# Shaping a minibinder against a YbjN domain protein

A tryptophan sits on one of the target's helices, offering a broad aromatic surface. One turn along lies a glycine, whose lack of a side chain leaves room for a partner's. The target is a YbjN domain-containing protein from Cupriavidus, possibly a single domain of it, and the binder is a 79-residue minibinder. All structures and binding changes here come from computation, with none measured.

Target: MNQYAEQFKDFLEKALADPELAAVAQPGQDFEADSFRCFALQTVYGTVLIDTSYGFVNSRFVSIVTFSWLRKLGEGDLQKAVVLTVYLNQHGAMTIDSDGSFQWAFGRDDAQDKELAWRVLGHLFMGIEAQLSRLTTSF

Starting binder: SKEELELAVNFFIFMARFFELYFGDVNPEDIERLRELAEEIRRLLKENADPEEVEKALRRLRRMFRKVLRKVRRYMRSR

The two are predicted to dock like this:
């Protein structure tokens, strides 16, 4: 199962080499935490952490990729807020719907991968904006 | 700062294209205006326009972005 998280990371890093995507997000440093499945994106909103875990969707084993936005609260405390969840199946397909079909395959076609990365980032940013609108200011 | 504004403009242009591609039926006139406002700010930054003019344009852009985003979220909740 770790290979699907690594394949997803590779997919995203490859897509972010495209100038249009690089303008809004860039790969951050890989963390040397306890987990190889933790890495980062640097965005206009700051750092987004990407963590992978496992679970079941409709009785099928999946990887769960969680995007967490780091925000600073007051006296130097950092809060992680989950802003997007992506589900990966064993066939290299993904969905953002926990009850949906795994309709978006990655790692097969460069044009399709670019479109998919665009979709993932757009949903990520919508998730961050939902957190901001609950608080106070956006930029 | 000018660098922060350029990053914000890149973000709004990206989001306008995202809305157009995947939510094109949701208020297409406002999505078009969103892109136009972002491009206008990019032009103003290149020309070193008066910061007050840039900030006024940015407030318009943010207002339009929130309007489009609200409608996209409503659309996503409906089937």
């Amino acid at each position: 199962m770790n290979q699907y998280a690594e394949q997803f990371k590779d997919f995203l890093e490859k897509a972010l080499a495209d100038p249009e995507l690089a303008a809004v997000a860039q790969p951050g440093q890989d963390f040397e935490a306890d987990s190889f499945r933790c890495f980062a994106l640097q965005t206009v909103y700051g750092t987004v952490l990407i963590d992978t875990s496992y679970g079941f969707v409709n009785s099928r084993f999946v990887s769960i990729v969680t995007f967490s936005w780091l925000r600073k609260l007051g006296e130097g405390d950092l809060q992680k807020a989950v802003v997007l969840t992506v589900y990966l199946n064993q066939h290299g397909a993904m969905t953002i719907d926990s009850d949906g079909s795994f309709q978006w395959a990655f790692g097969r076609d460069d044009a399709q991968d670019k479109e998919l990365a665009w979709r993932v980032l757009g949903h990520l940013f919508m998730g961050i904006e939902a957190q901001l609108s609950r608080l106070t200011t956006s930029f | 700062s000018k660098e922060e504004l350029e990053l914000a403009v890149n973000f709004f242009i990206f989001m306008a294209r995202f809305f157009e591609l995947y939510f094109g039926d949701v208020n297409p006139e406002d999505i078009e205006r969103l892109r136009e406002l972002a491009e206008e700010i990019r032009r103003l930054l290149k020309e070193n326009a008066d910061p007050e003019e840039v900030e006024k344009a940015l407030r318009r852009l943010r207002r339009m972005f929130r309007k489009v985003l609200r409608k996209v979220r409503r659309y996503m909740r409906s089937r």

The binder's first helix lays F11, F14 and F18 across the site, with the last two against the target's W118 and G122. Its third helix runs past the target's M126, E129 and A130. Each variant mutates the parent, the best binder so far, and is compared with it.

## The central helix and its edges

A8G/F14L/R66F is predicted to be very harmful. The variant cannot be placed reliably, so only the old contacts offer clues. Binder F14 nestled among the target's V24, W118, L121, G122 and F125, a space leucine may underfill. Glycine at 8 could also loosen the helix.

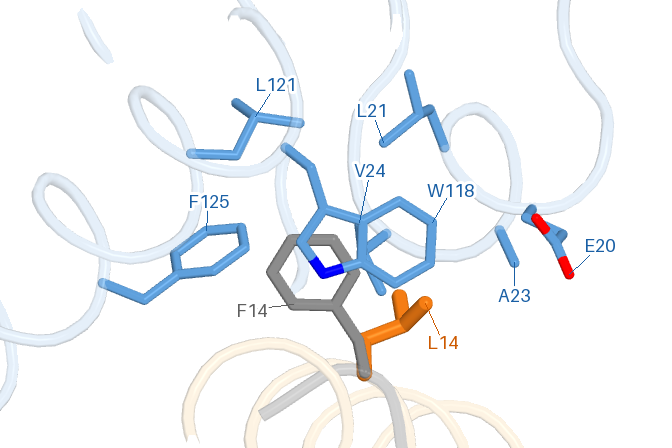
F14L laid onto the parent's pose near target V24, W118, L121 and F125, with the old side chain gray, the new one orange and target residues blue. Dashes in these pictures mark polar contacts in a single prediction; only those that persist from model to model count as bonds in the text.

M15E/F19Y is also predicted to do great harm, again leaving the pose uncertain. Binder M15 rested against the target's F125, a nonpolar setting likely to disfavor a charge, while F19 only grazed target M126.

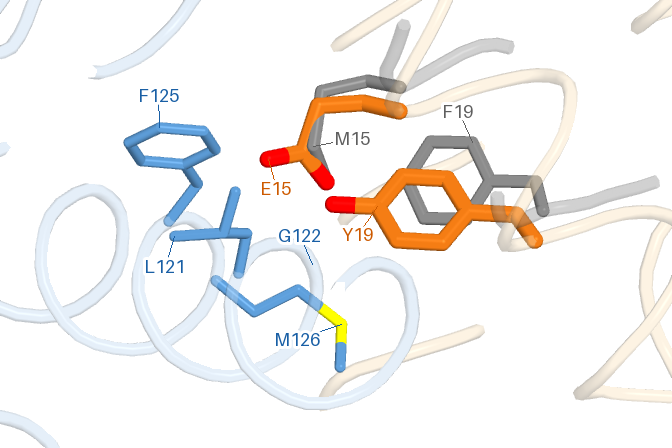
M15E/F19Y laid onto the parent's pose, beside target F125 and M126.

Y22F/M76E is predicted to be helpful and becomes the parent. Binder position 22 gives up a hydrogen bond to the backbone of target E115, but keeps touching E115 and R119 and adds W118, which the binder's L21 now reaches too. E76 lies only loosely against target H123. Better nonpolar coverage of the tryptophan may explain the gain.

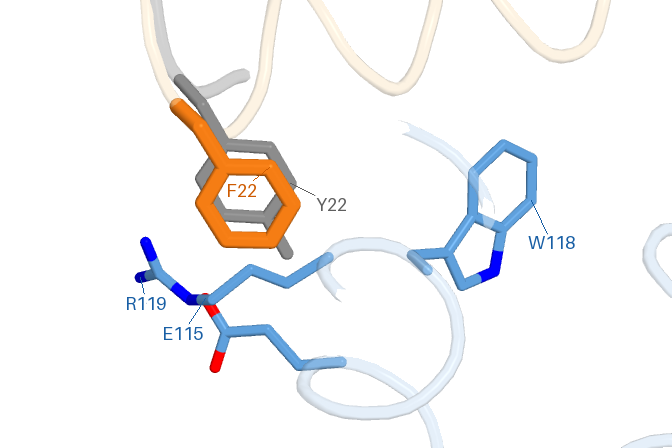
Y22F beside target E115, W118 and R119.

For R17M/F18W, the prediction is severe harm, with no dependable pose. Methionine cannot reproduce binder R17's salt bridge to target E20. Tryptophan may also be too bulky for the space F18 filled between target W118, R119, G122, H123 and M126.

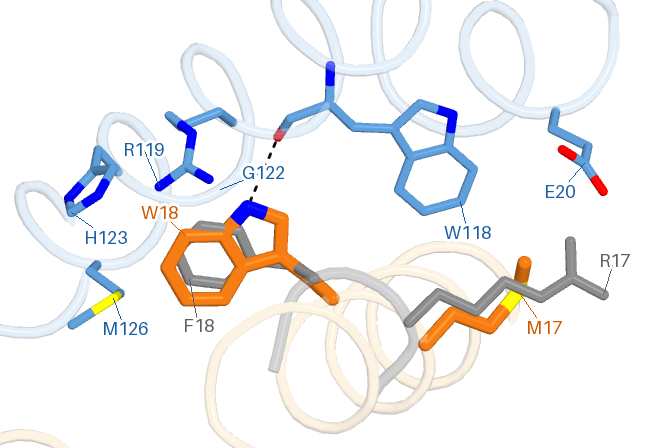
R17M/F18W with target E20, W118, G122 and H123.

R17K/F19Y is predicted to be harmful. Lysine preserves the salt bridge to target E20, and Y19 leans more firmly on target M126. Binder R73 loses its hydrogen bond to that methionine's backbone, but the contacts give no clear cause.

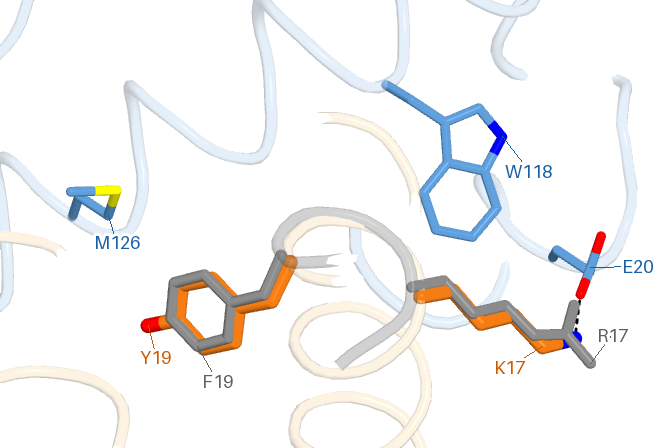
R17K/F19Y with target E20, W118 and M126.

## The target's loop and the hollow beside W118

L7A/A8F/L21M is predicted to help, and all three mutations carry forward. Alanine at 7 lets go of target V44, while F8, replacing an alanine no longer in steady contact, meets V44 and F139. Binder M21 keeps target W118 and extends to E115. Both ends of the contact face gain coverage, though no single mutation can be credited.

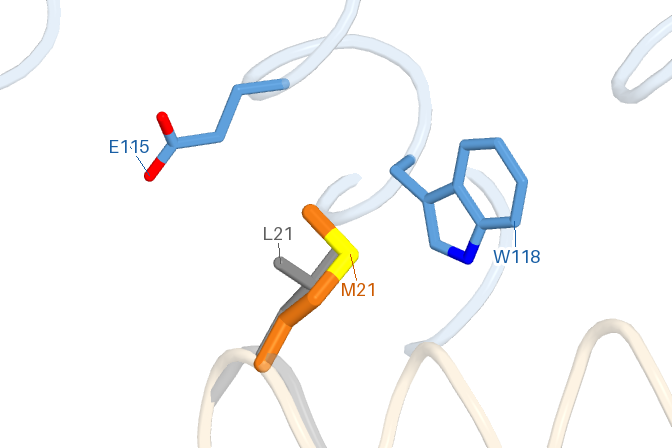
L21M beside target E115 and W118.

F14Y/R73G/E76I comes out as very harmful in the prediction. Y14 keeps most of its neighbors and hydrogen-bonds to the backbone of target W118 and G122, yet its hydroxyl may fit this nonpolar hollow poorly. G73 abandons target M126, E129 and A130, and I76 loses a hydrogen bond the parent's E76 now makes to target H123.

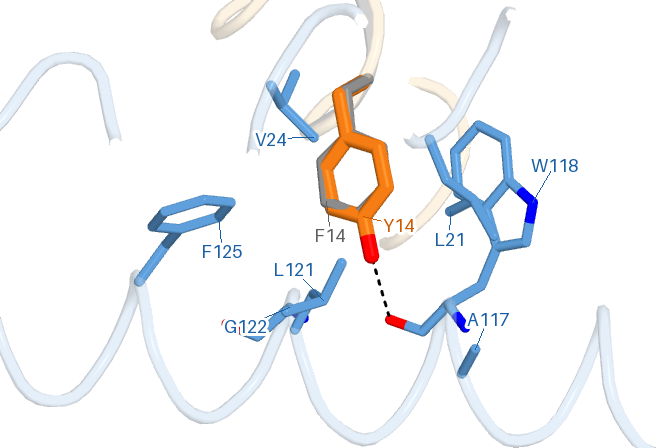
F14Y among target L21, V24, W118, L121, G122 and F125.

F8W/L58F is predicted to be helpful and gives the next parent. W8 retains target V44 and trades F139 for Y45, plausibly suiting the loop with its larger ring system. Binder position 58 has no lasting contact before or after, so any contribution from it is probably indirect.

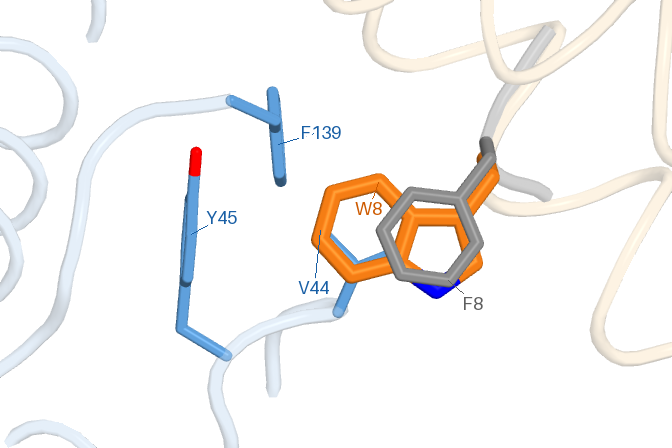
F8W with target V44, Y45 and F139.

Great harm is predicted for F14I/M21E/L69M. I14 keeps target V24 and W118 and picks up E20, but loses L21, L121, G122 and F125, suggesting that it cannot fill the hollow. Binder E21 leaves target W118 and E115, perhaps repelled by the latter's like charge. M69 drops target E129.

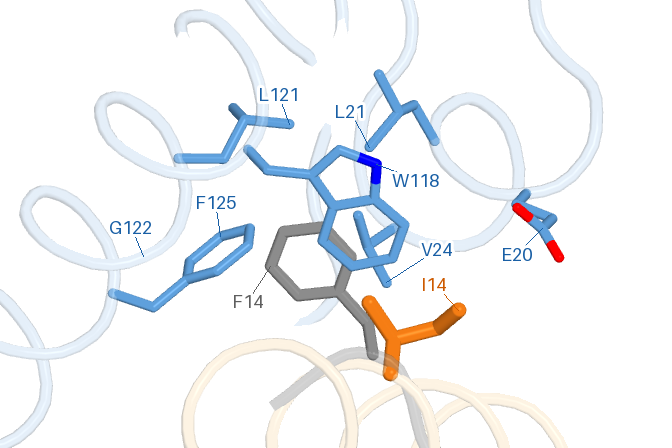
F14I with target V24, W118, L121, G122 and F125.

W8V/R63L/V72W is likewise predicted to be very harmful. Valine at 8 no longer reaches target V44 or Y45, and position 63 stays off the interface. W72 still meets target M126, but binder M15, F18 and R73 each lose a contact. Removing bulk at one spot and adding it at another may unsettle the fit.

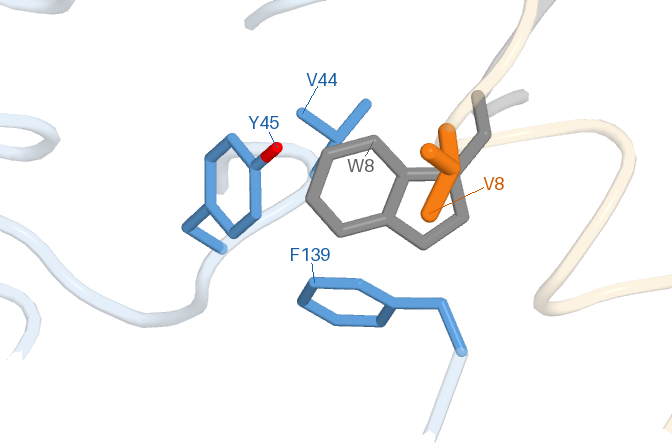
W8V beside target V44, Y45 and F139.

## Around H123 and the polar rim

F18Y/F22L is predicted to be harmful. Y18 hydrogen-bonds to target H123, which binder E76 stops doing, and leaves target W118 and R119. L22 keeps only R119. Binder M15 and F19 gain contact with target M126, but this apparently fails to offset uncovering the tryptophan.

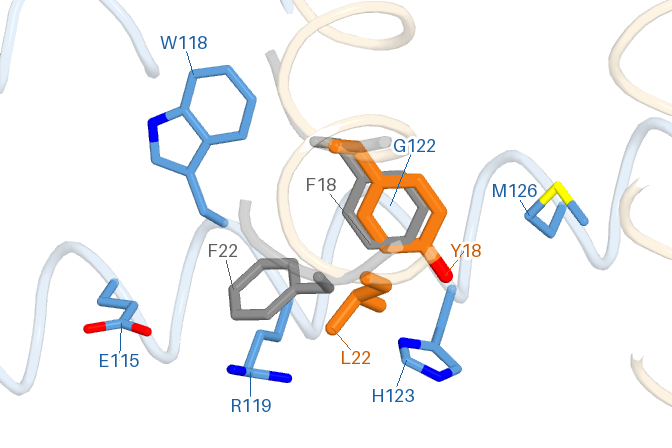
F18Y/F22L with target W118, R119 and H123.

F11H/R17K is predicted to be harmless but no improvement, so the parent stays. H11 retains target V44, Y45 and F125 and adds a hydrogen bond to Y45, while K17 holds the salt bridge to target E20. This tolerance points toward F19Y in the earlier R17K/F19Y loss, although the parents differ.

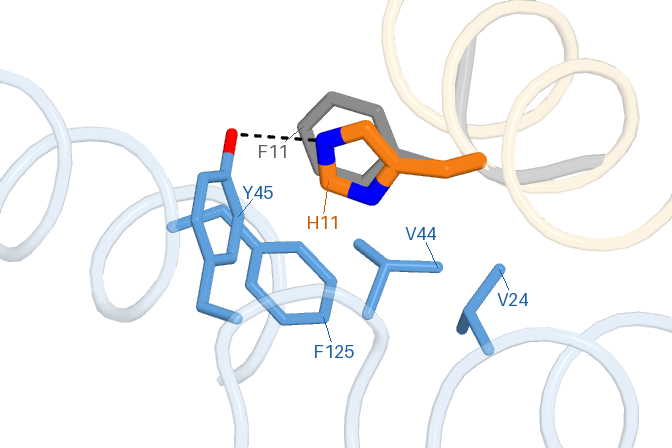
F11H among target V24, V44, Y45 and F125.

With F23Y/R73L, predicted binding is essentially unchanged, and neither mutation is kept. L73 gives up target A130 and the backbone hydrogen bond to M126. Y23, whose predecessor merely brushed target H123, takes over E76's hydrogen bond to it and also meets M126. These changes may cancel, or the bonds may matter little.

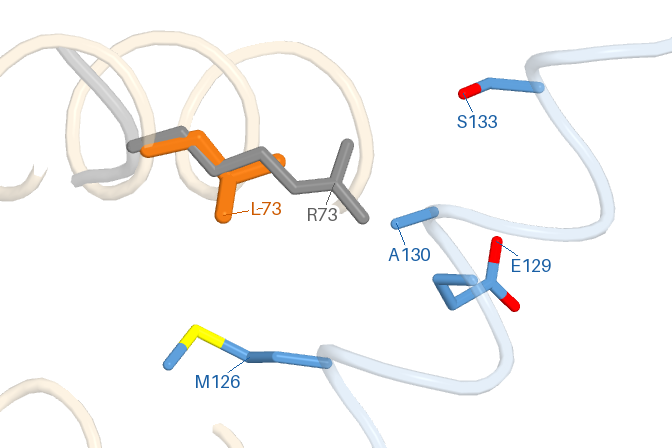
R73L near target M126, E129 and A130.

## The surface around G122

F18L/L69F is predicted to do heavy harm. L18 keeps target W118 and G122 but falls short of R119, H123 and M126. F69 adds target A130, yet binder F14, M21 and R73 all lose contacts. The smaller side chain at 18 probably leaves a gap.

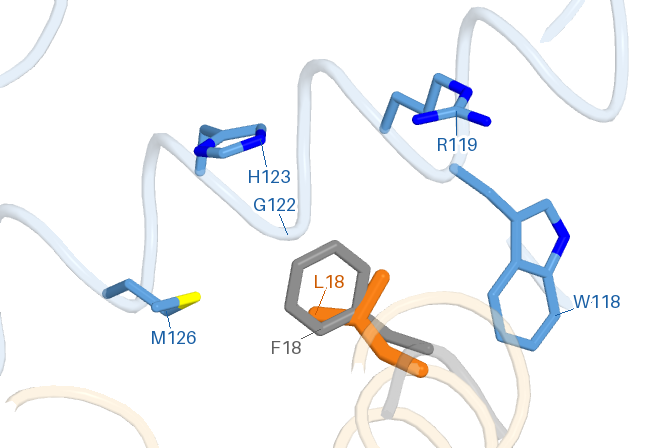
F18L with target W118, R119, G122, H123 and M126.

F14E/F19L is also very harmful by prediction. E14 withdraws from the hollow and only skims its edge, as expected of a charge facing nonpolar walls. L19 loses what little contact there was with target M126, and binder N10, R17 and F18 each shed a partner.

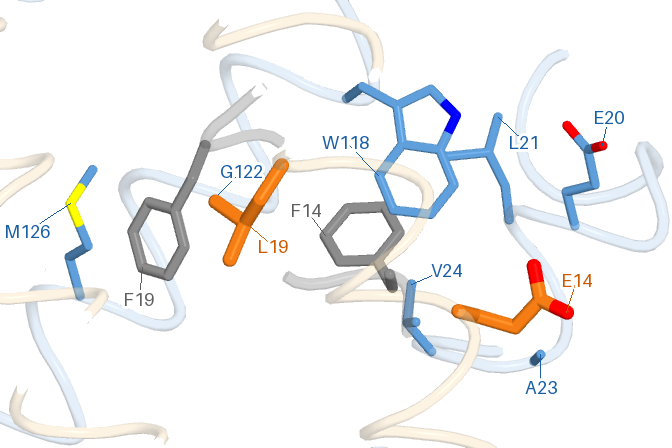
F14E/F19L with target V24, W118, G122 and M126.

The prediction for A7K/N10P/F18L is again severe harm. L18 shrinks back to target W118 and G122, as before. P10 weakens the contact with target A23 and may distort the binder's helix, while K7, like alanine, hardly reaches target V44.

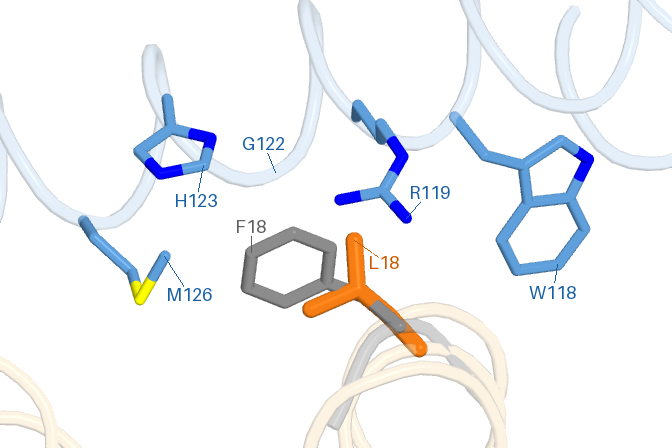
F18L beside target W118, G122, H123 and M126.

## What the site asks for

The best design is the F8W/L58F variant, which differs from the start by L7A/A8W/L21M/Y22F/L58F/M76E. It has a confidently modelled interface and is predicted to bind far better than the starting binder.

Final binder: SKEELEAWVNFFIFMARFFEMFFGDVNPEDIERLRELAEEIRRLLKENADPEEVEKAFRRLRRMFRKVLRKVRRYERSR

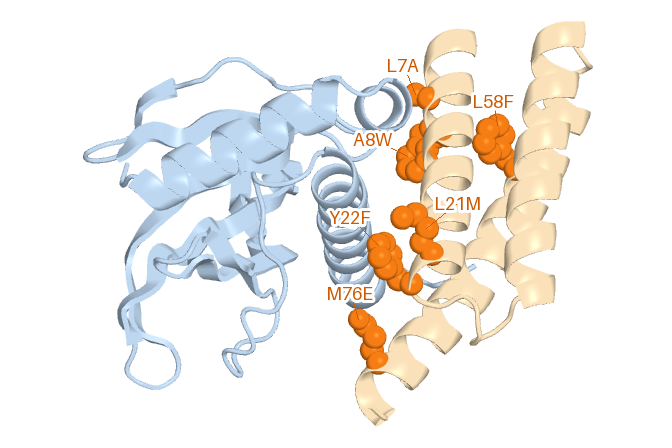
The final complex, with the target pale blue, the binder pale orange and side chains that differ from the start as orange spheres.

The predictions favor phenylalanine at binder positions 14 and 18, flanking the target's W118 and G122. Every variant replacing either fared worse, though always with other mutations present. They also favor nonpolar cover for target W118 from binder M21 and F22, and a large aromatic at binder position 8 against the target's V44 and Y45.

The rim looks more forgiving. Binder position 11 accepts phenylalanine or histidine, and 17 can pair with target E20 through arginine or lysine. On the third helix, L69 and V72 rest on target M126, while the hydrogen bonds from R73 and E76 appear replaceable.

The predictions argue against shrinking or enlarging the central rings, placing acids at binder positions 14, 15 or 21, putting glycine or proline in the contact helices, and trading nonpolar coverage of target W118 for a hydrogen bond.